Researcher: The target is a DUF2442 domain-containing protein from Pseudomonadota.

Target sequence: MSKKLRVNIELDMTVPDDWQIAETDDGIGVLKLSDGRFLDLTFEPMVAADLGGAWSNDVSEEFMNDLLDMVDAESVSYELKQVLN

Starting minibinder: SIISEKNLKIISHLEKIYNILEEQEKNPKYADKAYIRRARSIMRRLFDKLGINPKKDASLQKRIKKIKEEGDALLASIRIAKAEIELVIKKLKQ

In silico complex, binder last:
């Protein structure tokens, strides 16, 4: 028996004026930076033995494989909003 | 079957990922964990755009279980990703 989990991660960022949304021909969105590089943001699994302990991103590849196998769907979107004075 | 222009571009992208993963499989001591993890994220986004969920394919899931049992988790990650791409491209070309 298993459960369904929904994970939502939202960032509201203040970024340089010349950052742009770029999209591949197949619809994958990324950010184009001031220096022409492209940025894509992703989640990073962090684990700890207890809530008050040290959190680490040093997870085993076996754990990572199992975690990715649990993902049914993934969507990432970027939206630039005009800042009004 | 009729393959849309957008699906052809997705197939091309998946093939590029497959080729890079194949190179890393041949040279696993130089494999790039960050690339592999992002590639699997991109694959999931592309699969979602196609409306295809590899987890629903029972034969693929059996193959993935065997790959995980082979012992090297990083190599397993590469091989799982390659197997998923193979399935999805096969479904699109039917």
């Amino acid at each position: 028996m298993s459960k369904k989990l929904r994970v939502n991660i939202e960032l509201d960022m203040t970024v340089p004026d010349d950052w742009q949304i770029a999209e591949t021909d197949d619809g994958i969105g990324v950010l184009k930076l001031s220096d022409g590089r492209f940025l894509d943001l992703t989640f990073e699994p962090m684990v700890a033995a207890d809530l008050g302990g040290a959190w680490s991103n040093d997870v085993s590849e076996e754990f990572m494989n199992d975690l990715l196998d649990m993902v049914d769907a993934e969507s990432v979107s970027y939206e630039l909003k005009q800042v009004l004075n | 079957s009729i393959i849309s222009e957008k699906n052809l571009k997705i197939i091309s992208h998946l093939e590029k990922i497959y080729n890079i993963l194949e190179e890393q499989e041949k040279n696993p001591k130089y494999a790039d964990k960050a690339y592999i993890r992002r590639a699997r994220s991109i694959m999931r986004r592309l699969f979602d755009k196609l409306g295809i969920n590899p987890k629903k394919d029972a034969s693929l899931q059996k193959r993935i279980k065997k790959i995980k049992e082979e012992g090297d988790a990083l190599l397993a990650s590469i091989r799982i990703a390659k197997a998923e791409i193979e399935l999805v491209i096969k479904k699109l070309k039917q």

Modeller: All structures and effects on binding here are computed predictions, not measurements.

Researcher: What does R40Y+R44M do in the binder's second helix?

Modeller: Arg40 touches target Asn65, Leu68 and Asp69, while Arg44 lies against target Val71. The pair is predicted to be neutral, so the parent stays. The new side chains keep the Leu68 and Val71 contacts, and gains around target Asp72 and Ala73 may offset the lost polar bonds.

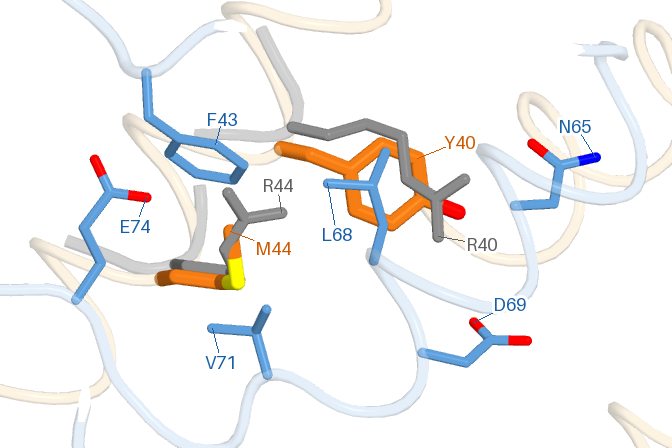
R40Y+R44M near target Leu68, Asp69 and Val71, with old side chains gray, new ones orange and target residues blue. Only one of the repeated predictions is pictured each time, with dashes for its possible hydrogen bonds; the description keeps to bonds found in a majority of the models.

Researcher: And R37N+S77Y, in helices 2 and 4?

Modeller: Arg37 rests on target Met64, and Ser77 hydrogen-bonds to target Asn65. This mutant comes out behind in the prediction. It cannot be placed reliably on the target, so there are no new contacts to explain why.

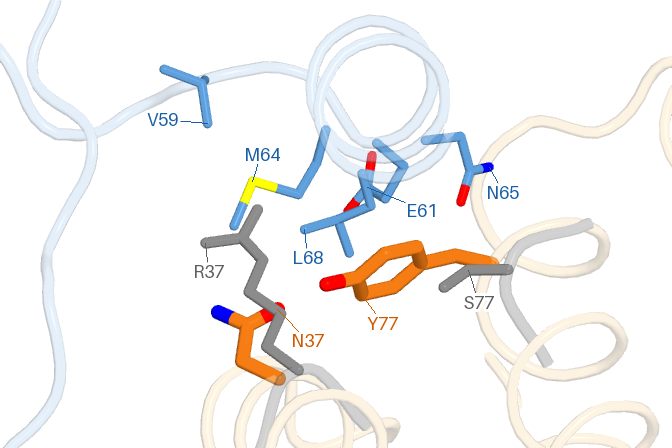
R37N+S77Y near target Glu61, Met64 and Asn65.

Researcher: Binder Asp48, in helix 2, only grazes target Ala73 and Glu74. What about D48T?

Modeller: It is predicted to boost binding and becomes the parent. Thr48 settles against target Ala73 and hydrogen-bonds to the Glu74 backbone. Removing a negative charge beside an acidic surface probably helps too.

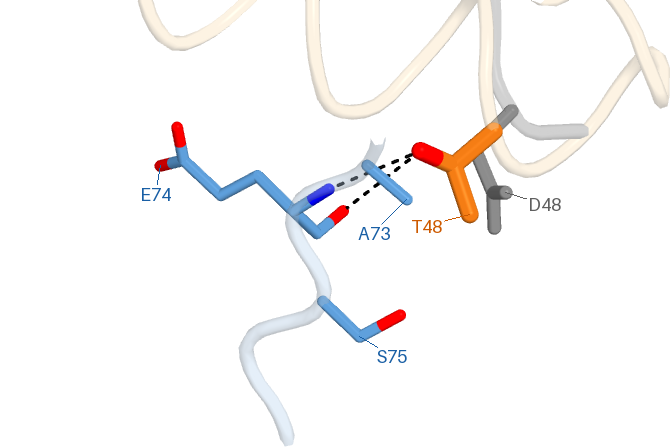
D48T beside target Ala73, Glu74 and Ser75.

Researcher: In the same helix, Ile42 leans on target Ile28. How does I42M fare?

Modeller: It is predicted to bind worse. Met42 scarcely reaches the target, and binder His13 loses its hydrogen bond to target Asp26. Flexible methionine may sit less snugly against Ile28.

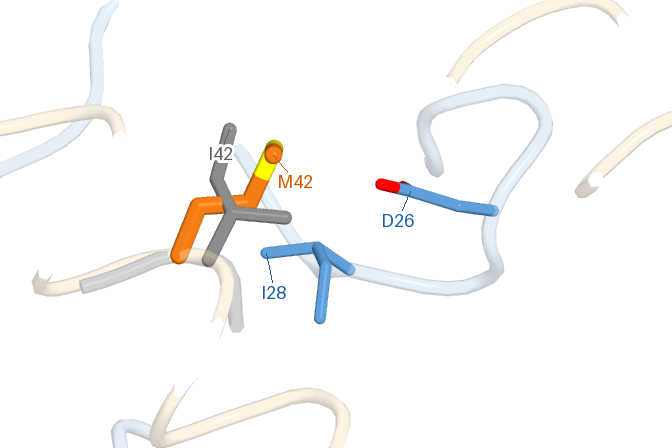
I42M beside target Asp26 and Ile28.

Researcher: What happens with I17N+R44Y?

Modeller: Ile17, in helix 1, skims target Asp26; Arg44 touches target Val71 and forms a salt bridge with Glu74. The mutant is inferior by the score. Asn17 adds little, while Tyr44 keeps Val71 and bonds to the target's Leu68 backbone. Losing the salt bridge may outweigh that gain.

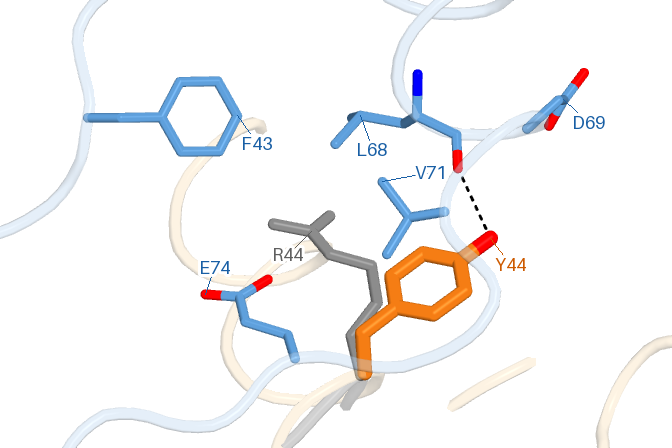
R44Y near target Leu68, Val71 and Glu74.

Researcher: Binder Ile10, in helix 1, contacts target Asp26, and Ile42 contacts target Ile28. What of I10H+I42H?

Modeller: The prediction is essentially unchanged, and the parent stays. His42 keeps Ile28 and hydrogen-bonds to target Asp26 and Asp40, but His10 makes no lasting contact and binder His13 loses its Asp26 bond. These effects may cancel.

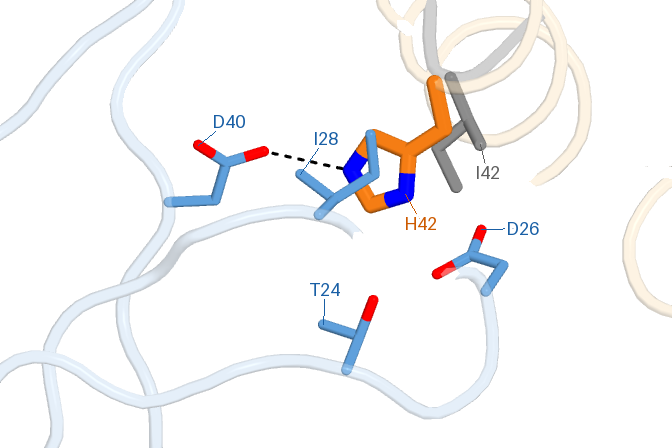
I42H among target Asp26, Ile28 and Asp40.

Researcher: And I17K+I42V, where the isoleucines skim target Asp26 and contact Ile28, respectively?

Modeller: That comes out ahead in the prediction, and both substitutions carry forward. Lys17 forms a salt bridge with Asp26, and Val42 fits against both Asp26 and Ile28. Charge pairing and compact packing could each contribute.

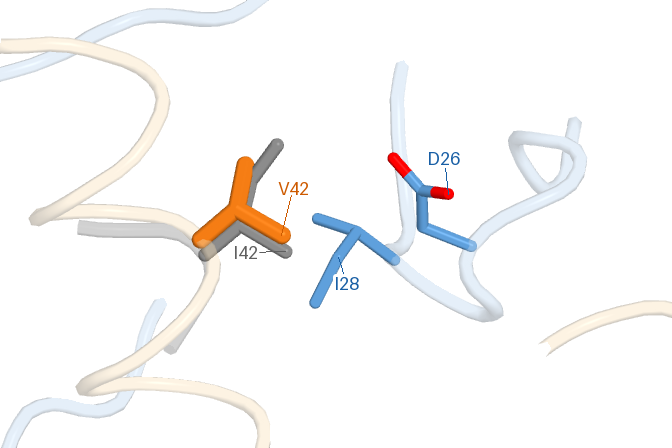
I42V beside target Asp26 and Ile28.

Researcher: Binder Thr48 touches target Ala73 and bonds to the Glu74 backbone. What does T48Q do?

Modeller: It is predicted to be deleterious. Gln48 only brushes those residues, and the hydrogen bond disappears. Threonine's short side chain seems to hold a hydroxyl just where this backbone can use it.

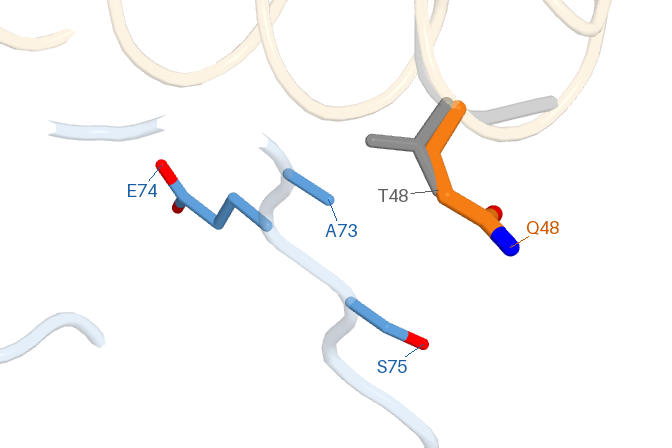
T48Q beside target Ala73, Glu74 and Ser75.

Researcher: How about A73H+S77H in helix 4?

Modeller: Binder Ala73 sits against target Glu61 and Glu62, its backbone bonded to Asn65; Ser77 now makes little contact. The mutant is predicted to bind worse. His73 hydrogen-bonds to Glu62 and His77 to Glu61, but the Asn65 bond goes, as does binder Lys33's salt bridge with Glu61. The larger rings may unseat the helix.

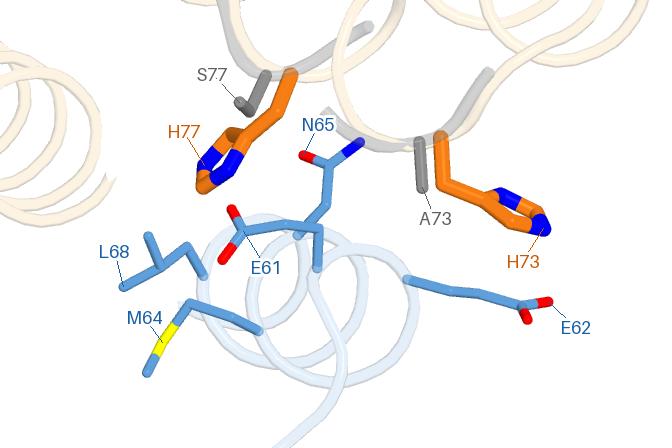
A73H+S77H near target Glu61, Glu62 and Asn65.

Researcher: And K68R+A73R?

Modeller: Lys68, in helix 3, pairs with target Asp66 and Asp69, and binder Ala73 has the contacts just described. These substitutions are predicted to diminish binding. Arg68 keeps both salt bridges and Arg73 adds one to target Glu62, but the Glu61 contact and Asn65 bond vanish. Close fit may matter more here than added charge.

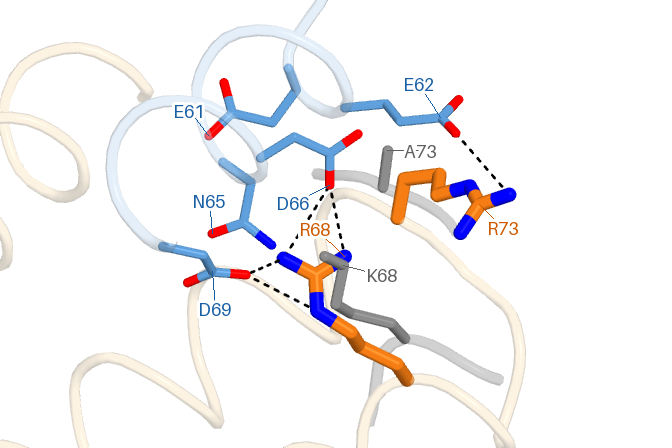
K68R+A73R near target Glu62, Asp66 and Asp69.

Researcher: What about R40K+R45Y in helix 2?

Modeller: Arg40 touches target Leu68 and pairs with Asp69. Arg45 lies against target Ile28 and Val76 while bridging Asp40 and Glu74. The mutant comes out far behind in the prediction, with no dependable docking arrangement. Since an earlier mutant tolerates losing Arg40, the loss of Arg45 and its charge is the likelier cause.

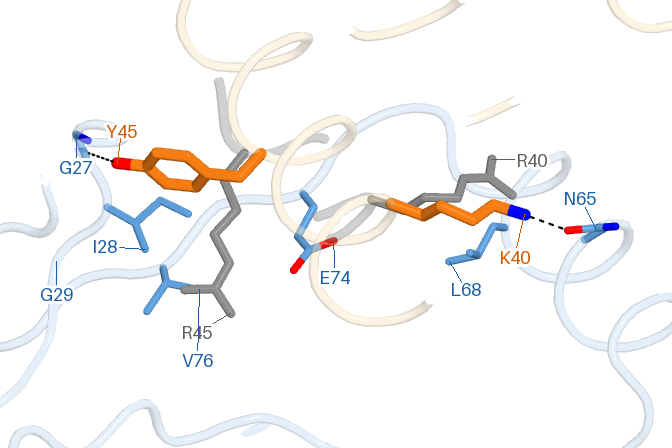
R40K+R45Y near target Ile28, Leu68, Glu74 and Val76.

Researcher: Binder Leu14, in helix 1, grazes target Asp26, and Ser77 grazes target Glu61 and Asn65. What does L14D+S77G give?

Modeller: A tie by the score, so the parent remains. Asp14 brings a like charge near Asp26, and Gly77 hardly meets Asn65. Both positions may be peripheral enough to tolerate these small residues.

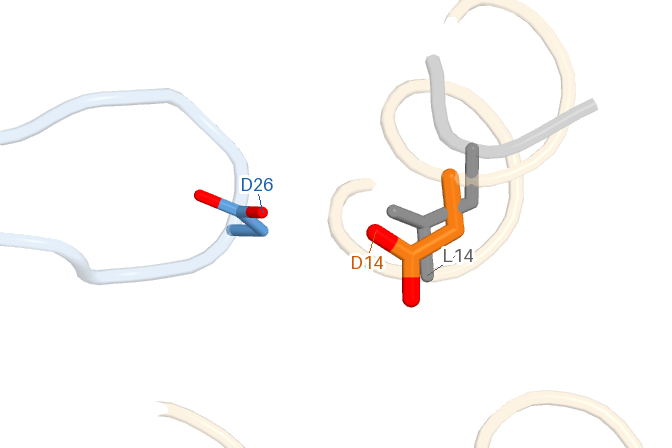
L14D beside target Asp26.

Researcher: And S41E+A73P?

Modeller: Ser41, in helix 2, hydrogen-bonds to target Glu74; binder Ala73 meets target Glu61, Glu62 and Asn65. The pair is predicted to be beneficial and becomes the parent. Pro73 preserves alanine's contacts, while Glu41 bonds to target Thr42 despite the nearby Glu74 charge. Binder Arg37 now pairs with target Glu44, and Arg45 bonds to the target's Leu41 backbone. This network may explain the gain, though proline's rigidity could contribute.

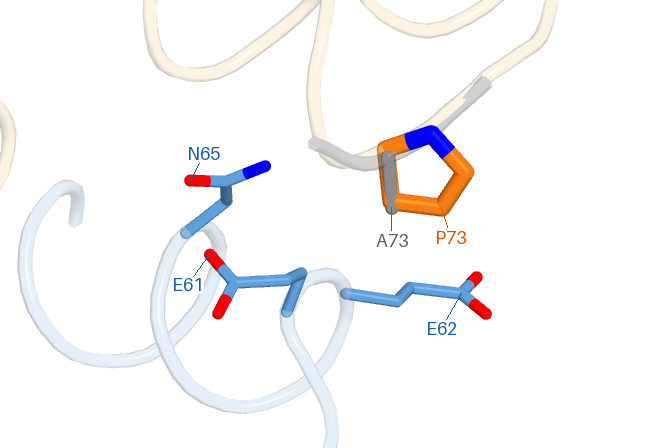
A73P near target Glu61, Glu62 and Asn65.

Researcher: How does I10M+L46F+S77E fare?

Modeller: Ile10 touches target Asp26, Leu46 in helix 2 rests on target Ile28, and Ser77 skims target Glu61 and Asn65. The mutant is predicted to bind far worse, and its placement is uncertain. Crowding at Ile28 or repulsion from Glu61 is plausible, but neither is isolated.

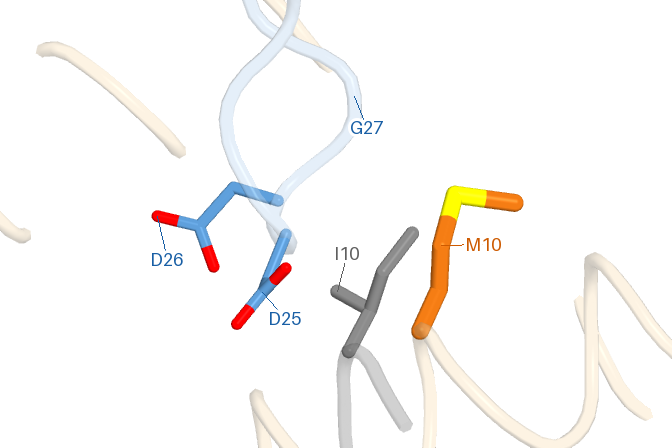
I10M near target Asp25, Asp26 and Gly27.

Researcher: Binder Lys66, in helix 3, has no lasting target contact. What about K66E?

Modeller: It is predicted to be neutral and is not kept. Glu66 also stays clear of the target, which probably explains why reversing the charge matters little.

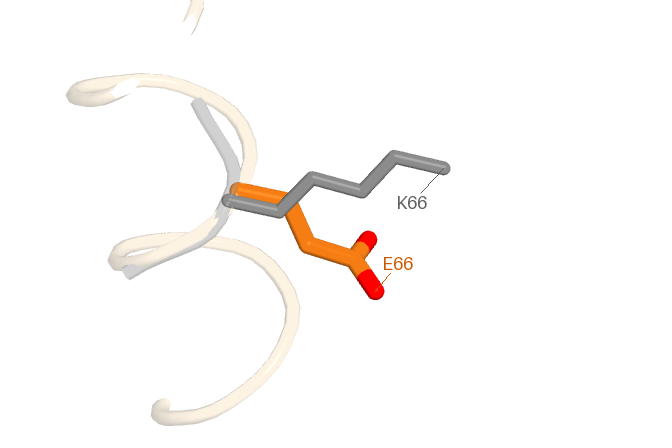
K66E, with no target residue close enough to show.

Researcher: And E41S+D72N?

Modeller: Glu41 bonds to target Thr42, while binder Asp72, in a loop, has no steady target partner. The mutant is inferior by the score. Ser41 returns to target Glu74, and the binder's arginines lose their links to target Leu41, Phe43 and Glu44. Asn72 remains off the interface, suggesting that Glu41 supports that network.

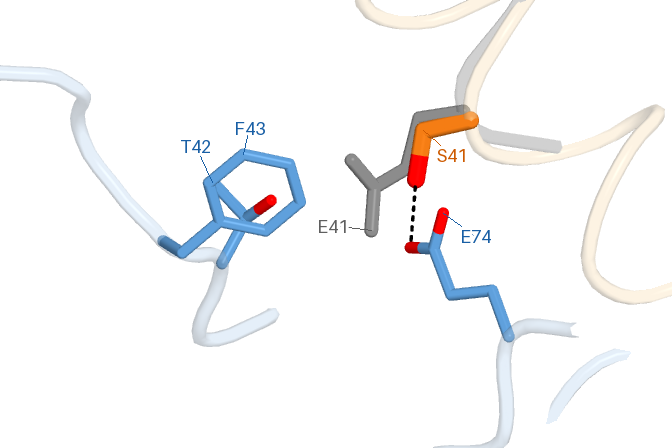
E41S near target Thr42, Phe43 and Glu74.

Researcher: What does Q24M+M43Q+K66E do? Those binder positions, in helices 1, 2 and 3, all lack steady target contacts.

Modeller: It comes out ahead in the prediction and becomes the parent. None of the new residues engages the target, so contacts do not explain the gain. K66E alone is neutral, which points to the other substitutions or the combination.

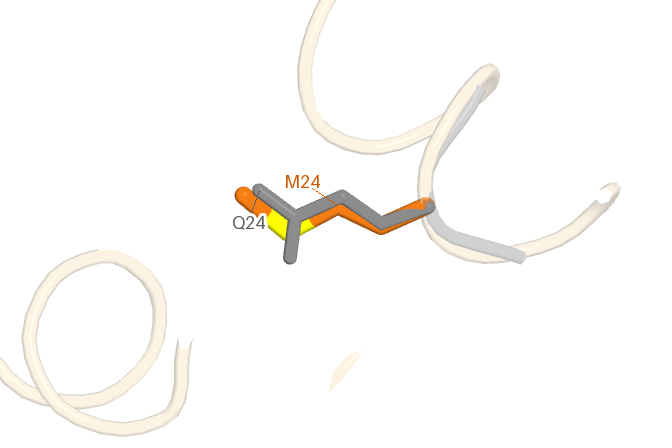
Q24M, with no target residue close enough to show.

Researcher: And K17I+T48R?

Modeller: Lys17 pairs with target Asp26, and Thr48 bonds to the target's Glu74 backbone. The substitutions are predicted to diminish binding. Ile17 only brushes Asp26, and Arg48 lies against target Ala73 and Ser75 without the backbone bond. Both lost polar links probably count.

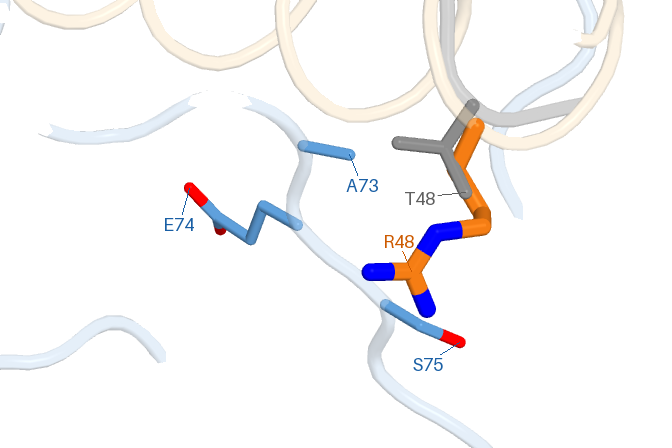
T48R beside target Ala73, Glu74 and Ser75.

Researcher: Which design is best overall?

Modeller: The one carrying I17K+Q24M+S41E+I42V+M43Q+D48T+K66E+A73P. It is predicted to bind far better than the start, with a confidently modelled interface.

Final sequence: SIISEKNLKIISHLEKKYNILEEMEKNPKYADKAYIRRAREVQRRLFTKLGINPKKDASLQKRIKEIKEEGDPLLASIRIAKAEIELVIKKLKQ

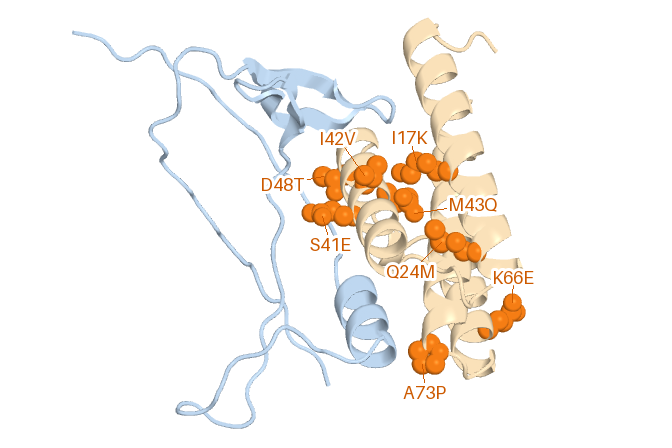
The final complex, with the target pale blue, the binder pale orange and substituted side chains as orange spheres.

Researcher: What does this target want from a binder?

Modeller: The predictions favor positive side chains placed to meet its acidic surface. Helix 2 carries most of the interface: Arg45 bridges target Asp40 and Glu74, supported by binder arginines 37, 38, 40 and 44. From other helices, Lys17 pairs with target Asp26, and Lys68 with target Asp66 and Asp69.

They also favor a close fit: threonine at binder position 48 for the target's Glu74 backbone, glutamate at 41 for target Thr42, valine at 42 and leucine at 46 against target Ile28, and a compact residue such as proline at 73.

They disfavor methionine at 42 and long side chains at 48. Replacing Arg45 or adding bulk at binder positions 46, 73 or 77 also looks risky, although that evidence comes only from combined substitutions.